# Mutating a minibinder against a Flavobacteriales monooxygenase

The target was an antibiotic biosynthesis monooxygenase from Flavobacteriales, possibly a single domain of it. The site combined a largely hydrophobic stretch of strands, an adjoining helix, and loops carrying aromatic and charged residues.

Target sequence: MLTYWKNGQAPSAPFFAVIFVSKKTDELEGYAAMDDLLMNEAQKQMGFLGYSSVSNSEGGIFISYWASREAIDIWRKHTDHQVAKQKAPRQWYQYYLSIISEVSSVREFHKNIQAMAE

Starting binder, 83 residues in three helices: MSLTEIFEKLIKKGNLTDEQFKGGMAFILDMMMALFLIDLDENGVSEEEAEELVEEYQGELDELYEEFKELYEEAQAAFAAAQ

Predicted starting complex, target first:
Amino acid sequence: MLTYWKNGQAPSAPFFAVIFVSKKTDELEGYAAMDDLLMNEAQKQMGFLGYSSVSNSEGGIFISYWASREAIDIWRKHTDHQVAKQKAPRQWYQYYLSIISEVSSVREFHKNIQAMAE
Amino acid sequence: MSLTEIFEKLIKKGNLTDEQFKGGMAFILDMMMALFLIDLDENGVSEEEAEELVEEYQGELDELYEEFKELYEEAQAAFAAAQ
Repeated sequence: MLTYWKNGQAPSAPFFAVIFVSKKTDELEGYAAMDDLLMNEAQKQMGFLGYSSVSNSEGGIFISYWASREAIDIWRKHTDHQVAKQKAPRQWYQYYLSIISEVSSVREFHKNIQAMAE
Repeated sequence: MSLTEIFEKLIKKGNLTDEQFKGGMAFILDMMMALFLIDLDENGVSEEEAEELVEEYQGELDELYEEFKELYEEAQAAFAAAQ
């Protein structure tokens, strides 16, 4: 499934999307959909609404959805890590692009596969 | 509780598959990098300083990955021994 919604369906606009386009230096098989277990725990984050992801050998697109700009800021504050000095740290990304956007409209469609088989 | 703390707890349960571990790590690393880049832009960090900060931050991401990988391997071994 390409898209996970915390509440099972796309939320009402407006909301925010953080779009991350990247190509990693190592092959992580890392845009496999997160398991329901991980999502059940992730949905306890304040203001997190869901995500969409897709990847292939050319790179990947990861989009996170947030109820407010404040929710994004709160999350950033709670992810502090001390900078550690490494002799030759791994570089994870050979390309990255990050975009924050306000979403003003949304429409989602699921074709009924059962109806198509008729 | 932060997403990193939540994922740490899931790892400690010891029942994640390799695909679930990799998927969770990719989600967390991409989220952290994406938001770090947005923060740099919004604070008006110079292009040269941003390059240095991003390089350092990737070192932090690598440390987090290695820390969680060790935890994952330990948790998997303990779970298997309990079966």

Every structure and binding effect described here was computed, and none was measured. All mutations were in the binder, and each mutant was built on the running best and compared with it.

## F27->M/L35->N/E60->S/D62->S

On helix 2, F27 touched target M34, Y51 and F62, while L35 lay against target V18, I72, W75 and R76. On helix 3, E60 met target V83, and D62 formed a salt bridge with target R90.

Predicted binding was about the same, so the starting design stayed. N35 lost target V18 and I72, and S62 lost the salt bridge, while S60 hydrogen-bonded to the backbone of target A84. Gains may have offset losses.

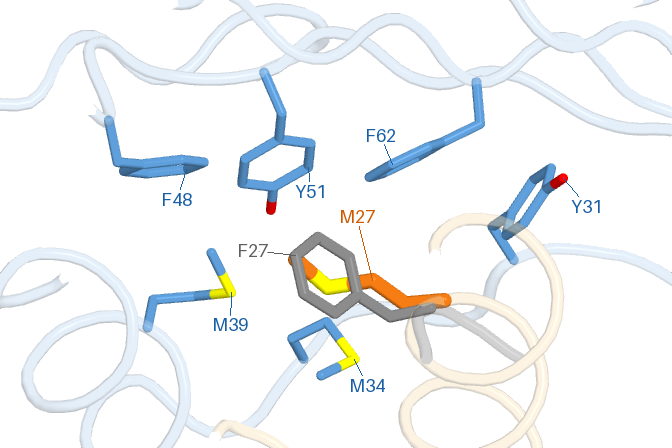
F27->M near target M34, Y51 and F62, with the old side chain gray, the new one orange and target residues blue. The close-ups each come from a single predicted structure, whose polar contacts are dashed; the text goes by what most predictions agree on, which may be fewer bonds.

## A26->E/A34->V/D39->Q/V54->F

On helix 2, A26 grazed target L28 and G30, A34 rested on target F20, and D39 paired with target R76. V54 on helix 3 touched target Y96.

The modelled interaction got weaker. No reliable pose emerged, so crowding at the former alanines and a lost charge pair are only guesses.

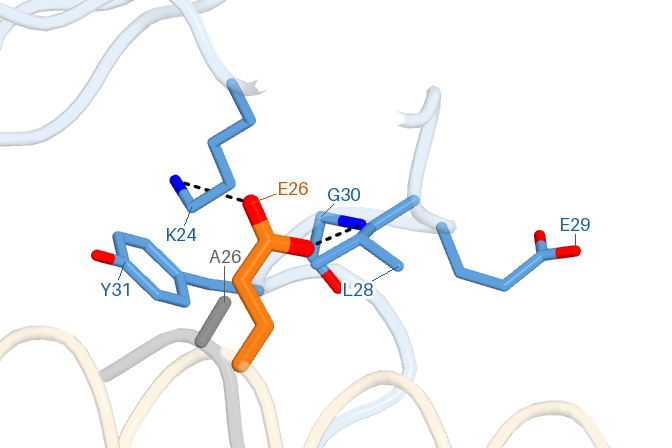
A26->E beside target K24, L28 and Y31.

## I38->V/Q58->M

I38 on helix 2 lay across target S98, I99 and I100. Q58 on helix 3 hydrogen-bonded to target Q91 and the backbone of target W92 and Y93.

Predicted affinity was higher, and this mutant became the running best. V38 settled against target V18 and I100, and M58 against target W92 and Y93. Flexible, nonpolar methionine plausibly suited that aromatic patch, though either mutation could have supplied the gain.

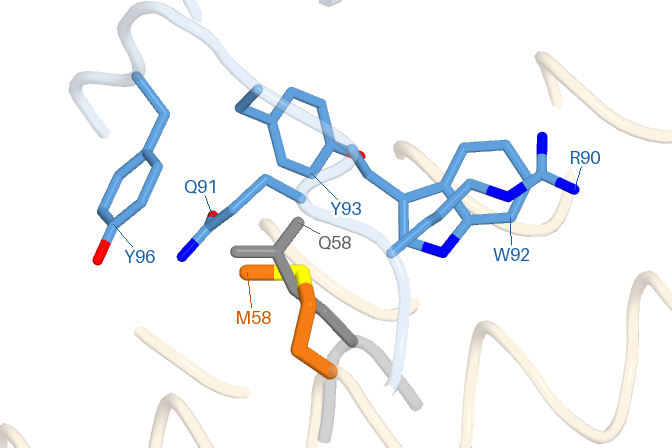
Q58->M beside target Q91, W92 and Y93.

## F7->L/M31->I/M58->V/E67->I

F7 on helix 1 touched target L38, and M31 on helix 2 sat among target F62, W66 and W75. M58 covered target W92 and Y93, while E67 hydrogen-bonded to target H81.

This combination gave weaker predicted binding. L7 had no steady contact, I31 lost target W66, V58 lost target Y93, and I67 gave up the hydrogen bond. The replacements probably lacked the necessary reach.

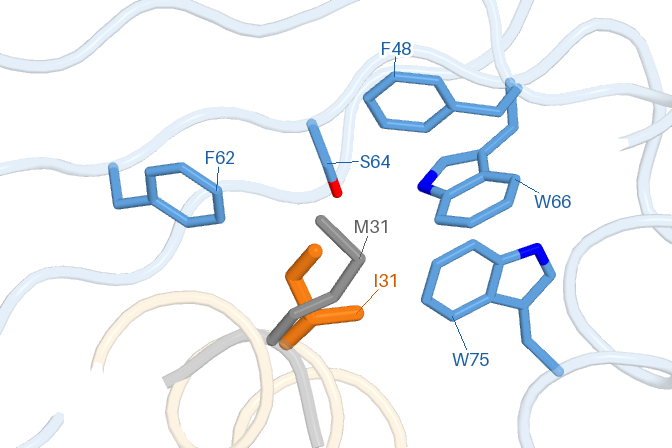
M31->I among target F62, W66 and W75.

## F27->P/L35->D/E47->Q/E63->S

F27 nestled among target M34, M39, Y51 and F62, and L35 among target V18, W66, I72, W75 and R76. On helix 3, E63 touched target V83, while E47 had no steady partner.

Predicted affinity was lower. P27 reached only target A33 and M34, and D35 exchanged broad packing for a salt bridge with target R76. Lost hydrophobic contact may have mattered, and proline could also have strained helix 2.

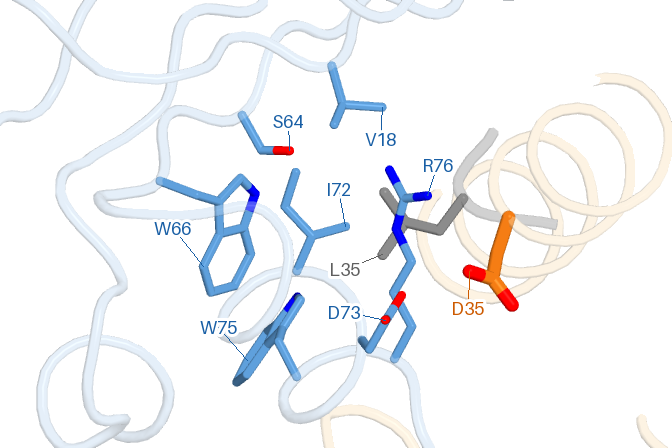
L35->D near target V18, W75 and R76.

## I6->L/F27->R/M33->Y/Y65->I

I6 leaned on target E41, and F27 occupied the patch around target M34 and F62. M33 contacted target F20, Y93 and Y96, while Y65 met target L28, R90 and W92.

The modelled interaction got much weaker, leaving no trustworthy pose. Placing arginine's charge in a hydrophobic patch was one possible cause.

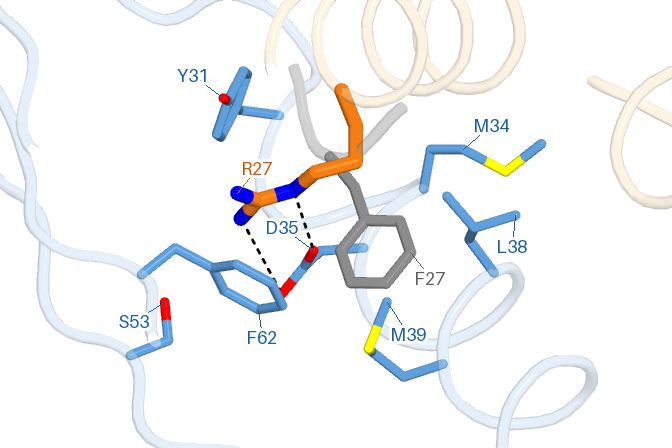
F27->R near target M34, M39 and F62.

## M1->E/A26->S/A34->Q/L35->D

M1, at the binder's tip, grazed target Q45. A26 touched target Y31, A34 met target F20 and made a backbone hydrogen bond to target S98, and L35 filled the patch around target W75.

Predicted binding was much stronger, and all four mutations entered the running best. The pose shifted. S26 hydrogen-bonded to target K24 and the backbone of target Y31, Q34 to target S98 and the backbone of target I19, and E1 to target Q45. D35 only brushed target I74 and W75.

The new polar bonds probably outweighed the lost leucine packing, although no mutation was tested alone. L35->D had also appeared in an earlier losing mutant, so its own effect remained unclear.

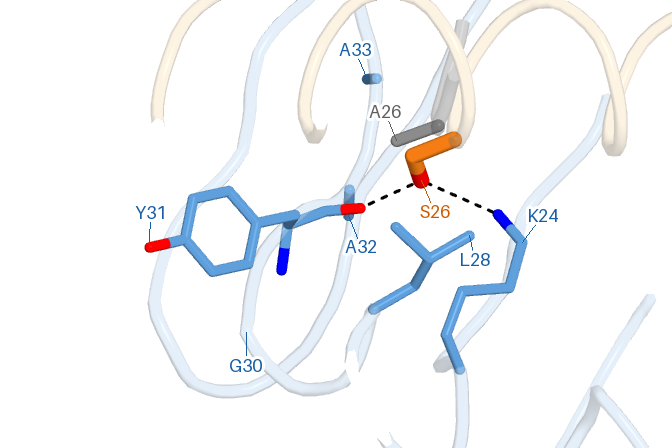
A26->S beside target K24 and Y31.

## M58->Q/D62->S

M58 lay against target Q91, W92 and Y93. One turn along, D62 touched target P89 and paired with target R90.

Predicted affinity was far lower. Both replacements hydrogen-bonded to that loop, apparently a poor exchange for methionine's packing and the salt bridge. This fitted the earlier gain with M58, without isolating it.

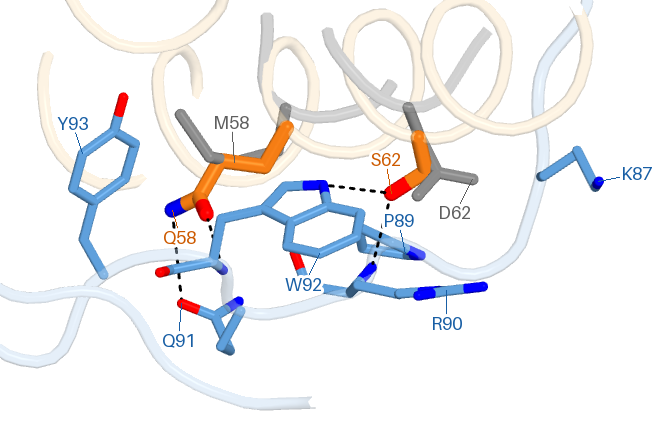
M58->Q/D62->S along target R90, Q91 and W92.

## L29->W/L64->Y

L29 on helix 2 sat against target L28 and W92, with a backbone hydrogen bond to target Y93. L64 on helix 3 hardly reached target H81.

The result was much weaker predicted binding. W29 kept the same partners and Y64 had no steady one, so local contacts explained little. Farther away, E1 lost target Q45, and I6 lost target L38 and A42.

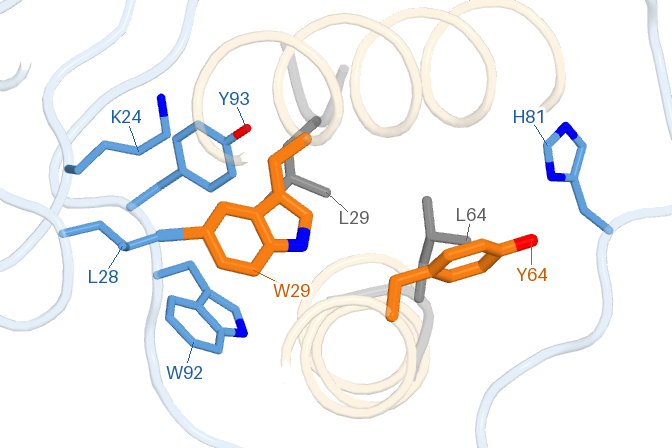
L29->W/L64->Y with target L28, H81 and W92.

## I6->L/D62->S

I6 rested on the target helix at L38, E41 and A42, and D62 held the salt bridge to target R90.

Here the modelled interaction got far weaker. The binder moved, L6 lost target A42, and S62 hydrogen-bonded to target W92 and the backbone of target R90. Since D62->S had been tolerated in the first mutant, any need for the salt bridge probably depended on the pose or accompanying mutations.

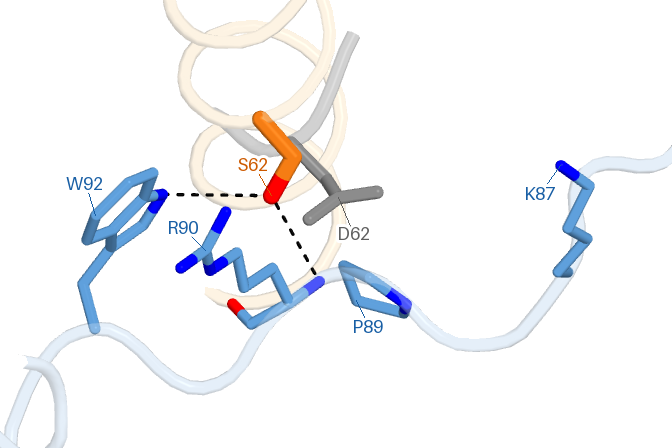
D62->S near target P89, R90 and W92.

## D30->E/D62->H

D30 on helix 2 touched target F20, hydrogen-bonded to target S22 and Y93, and formed a salt bridge with target K24. D62 paired with target R90.

Predicted binding was far weaker, with no dependable pose. Glutamate kept the charge but may have been too long for that network, while histidine would be a poor partner for arginine's charge.

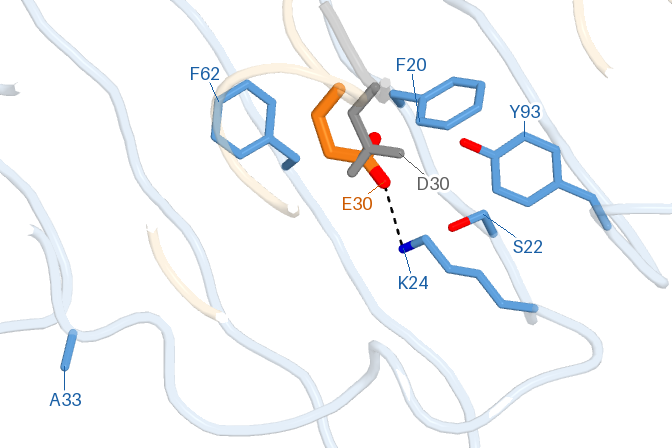
D30->E among target S22, K24 and Y93.

## I28->V/L37->Y/V54->W/E67->H

On helix 2, I28 touched target L38 and L37 touched target Y96. V54 grazed that same tyrosine, and E67 hydrogen-bonded to target H81.

This mutant's predicted affinity was much lower. Both new aromatics met target Y96, but V28 and H67 lacked steady contacts, and Q34 lost its bond to target I19. Added bulk may have disturbed the fit along the strands.

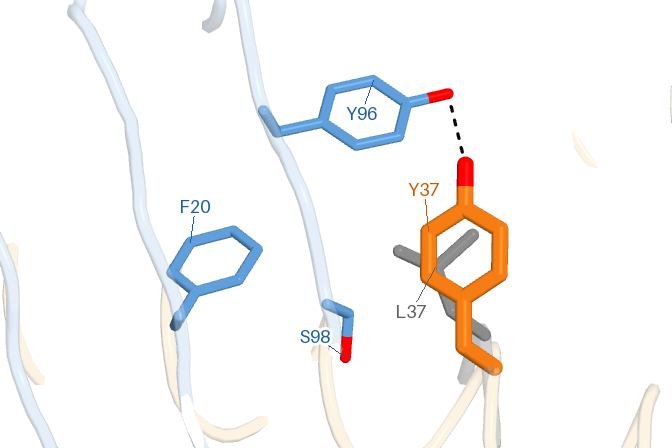
L37->Y beside target F20, Y96 and S98.

## S26->F/Q34->A

S26 hydrogen-bonded to the target loop at K24 and Y31, and Q34 to the target strands at I19 and S98.

The modelled interaction got much weaker, and the binder could not be placed reliably. Neither new side chain could hydrogen-bond, and phenylalanine may have crowded the loop, consistent with an anchoring role for one or both original residues.

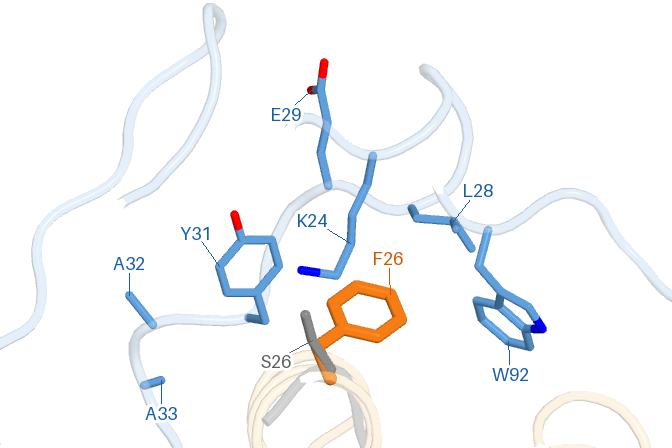
S26->F near target K24, L28 and Y31.

## L10->F/D30->G

L10 on helix 1 contacted target L37 and L38, while D30 linked target S22, K24 and Y93.

Predicted affinity was far lower, and no clear pose formed. Glycine removed the carboxylate and could have loosened the helix, though the larger F10 may also have contributed.

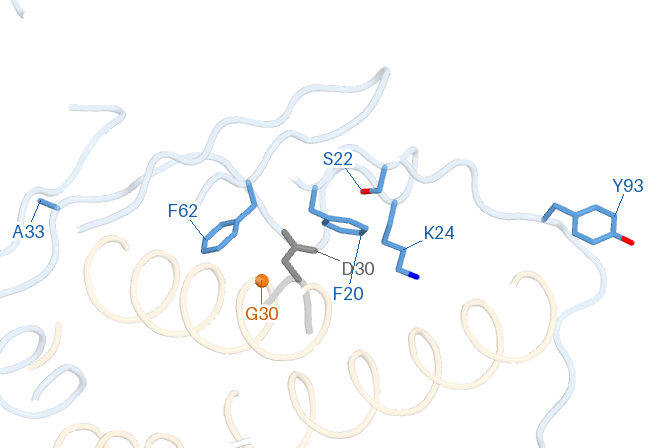
D30->G near target F20, S22 and K24.

## L29->G/V54->T

L29 bridged target L28 and W92, whereas V54 only skimmed target Y96.

Much weaker predicted binding followed. The pose shifted and G29 scarcely reached target W92 and Y93, while T54 stayed peripheral. Losing leucine's packing and helix support seemed the likelier cause.

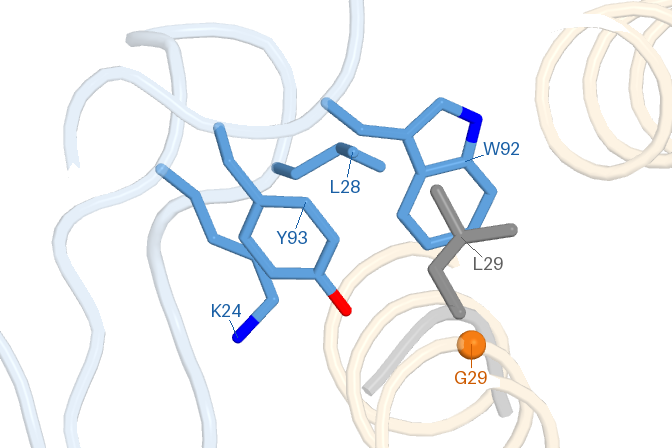
L29->G beside target L28 and W92.

## T4->Y/F7->M/L29->M/G59->W

T4 had no steady contact, F7 touched target L38, and L29 met target L28 and W92. G59 on helix 3 grazed target P89.

The modelled interaction got far weaker. Y4 brushed target H81, M7 switched to target M34, and M29 kept its partners. W59 spread over the target loop from V83 to P89, but I6 lost target L38 and A42. The tryptophan may have levered the binder out of position.

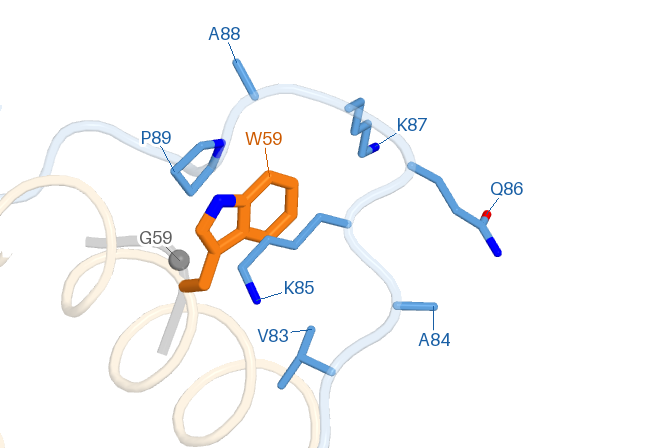
G59->W against target V83, K87 and P89.

## G23->Y/E42->I

Both positions lay on helix 2, where G23 lightly touched target Y31, A33 and D35, and E42 just reached target R69.

Predicted binding was much weaker. Y23 pressed against target Y31 and M34, while I42 remained marginal. Binder K22 lost target Y31, suggesting that the new ring displaced existing contacts.

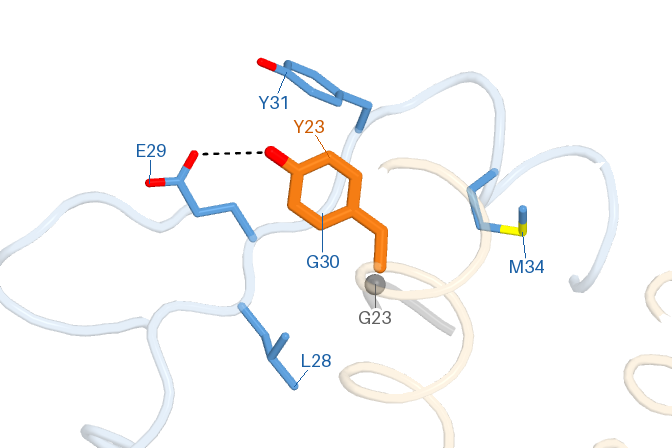
G23->Y near target Y31 and M34.

## E60->Q/E63->V

On helix 3, E60 grazed target V83, and E63 skimmed the target loop from H81 to A84.

Predicted affinity was lower. Both replacements met target V83, and V63 also reached target Q86, but binder E19 lost target Y31 and binder M32 lost target H78. These contacts did not clearly explain the decline.

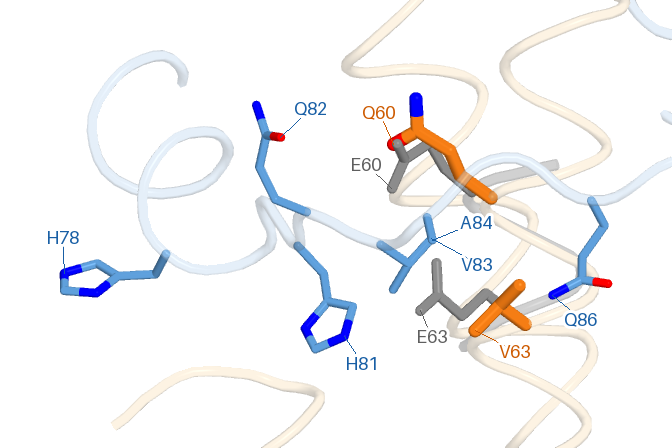
E60->Q/E63->V beside target H81, V83 and Q86.

## The final design and what this target wants

The best design carried M1->E/A26->S/A34->Q/L35->D/I38->V/Q58->M. Its predicted binding was much stronger than the start's, and its interface was modelled with confidence.

Final sequence: ESLTEIFEKLIKKGNLTDEQFKGGMSFILDMMMQDFLVDLDENGVSEEEAEELVEEYMGELDELYEEFKELYEEAQAAFAAAQ

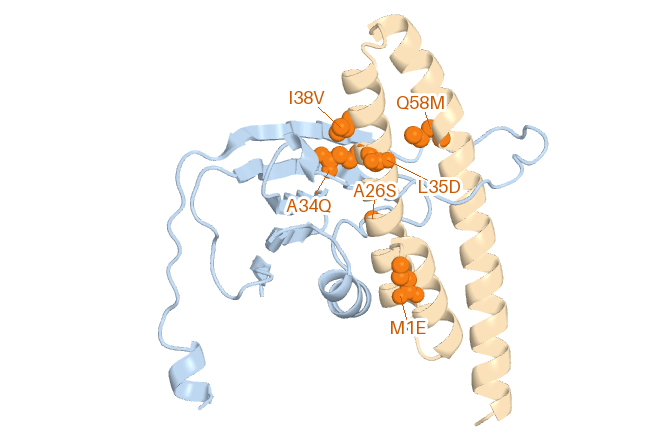
The final complex, with the target pale blue, the binder pale orange and the mutated side chains as orange spheres.

The predictions favored a helix 2 combining polar anchors with hydrophobic packing. Small S26 faced target K24 and Y31, short acidic D30 paired with target K24, and Q34 reached target I19 and S98. Around them, binder F27, L29, M31 and M33 supplied nonpolar surface against the target's aromatics.

On the flanks, the predictions favored hydrophobic I6, F7 and L10 against the target helix around L38, flexible M58 against target W92 and Y93, and acidic D62 beside target R90.

They disfavored mutants that put glycine or proline into helix 2, removed its polar anchors, or added large aromatics at binder positions 23, 26, 29 or 59, even when new contacts formed. Because mutations always came in groups, each single-position preference remains an inference.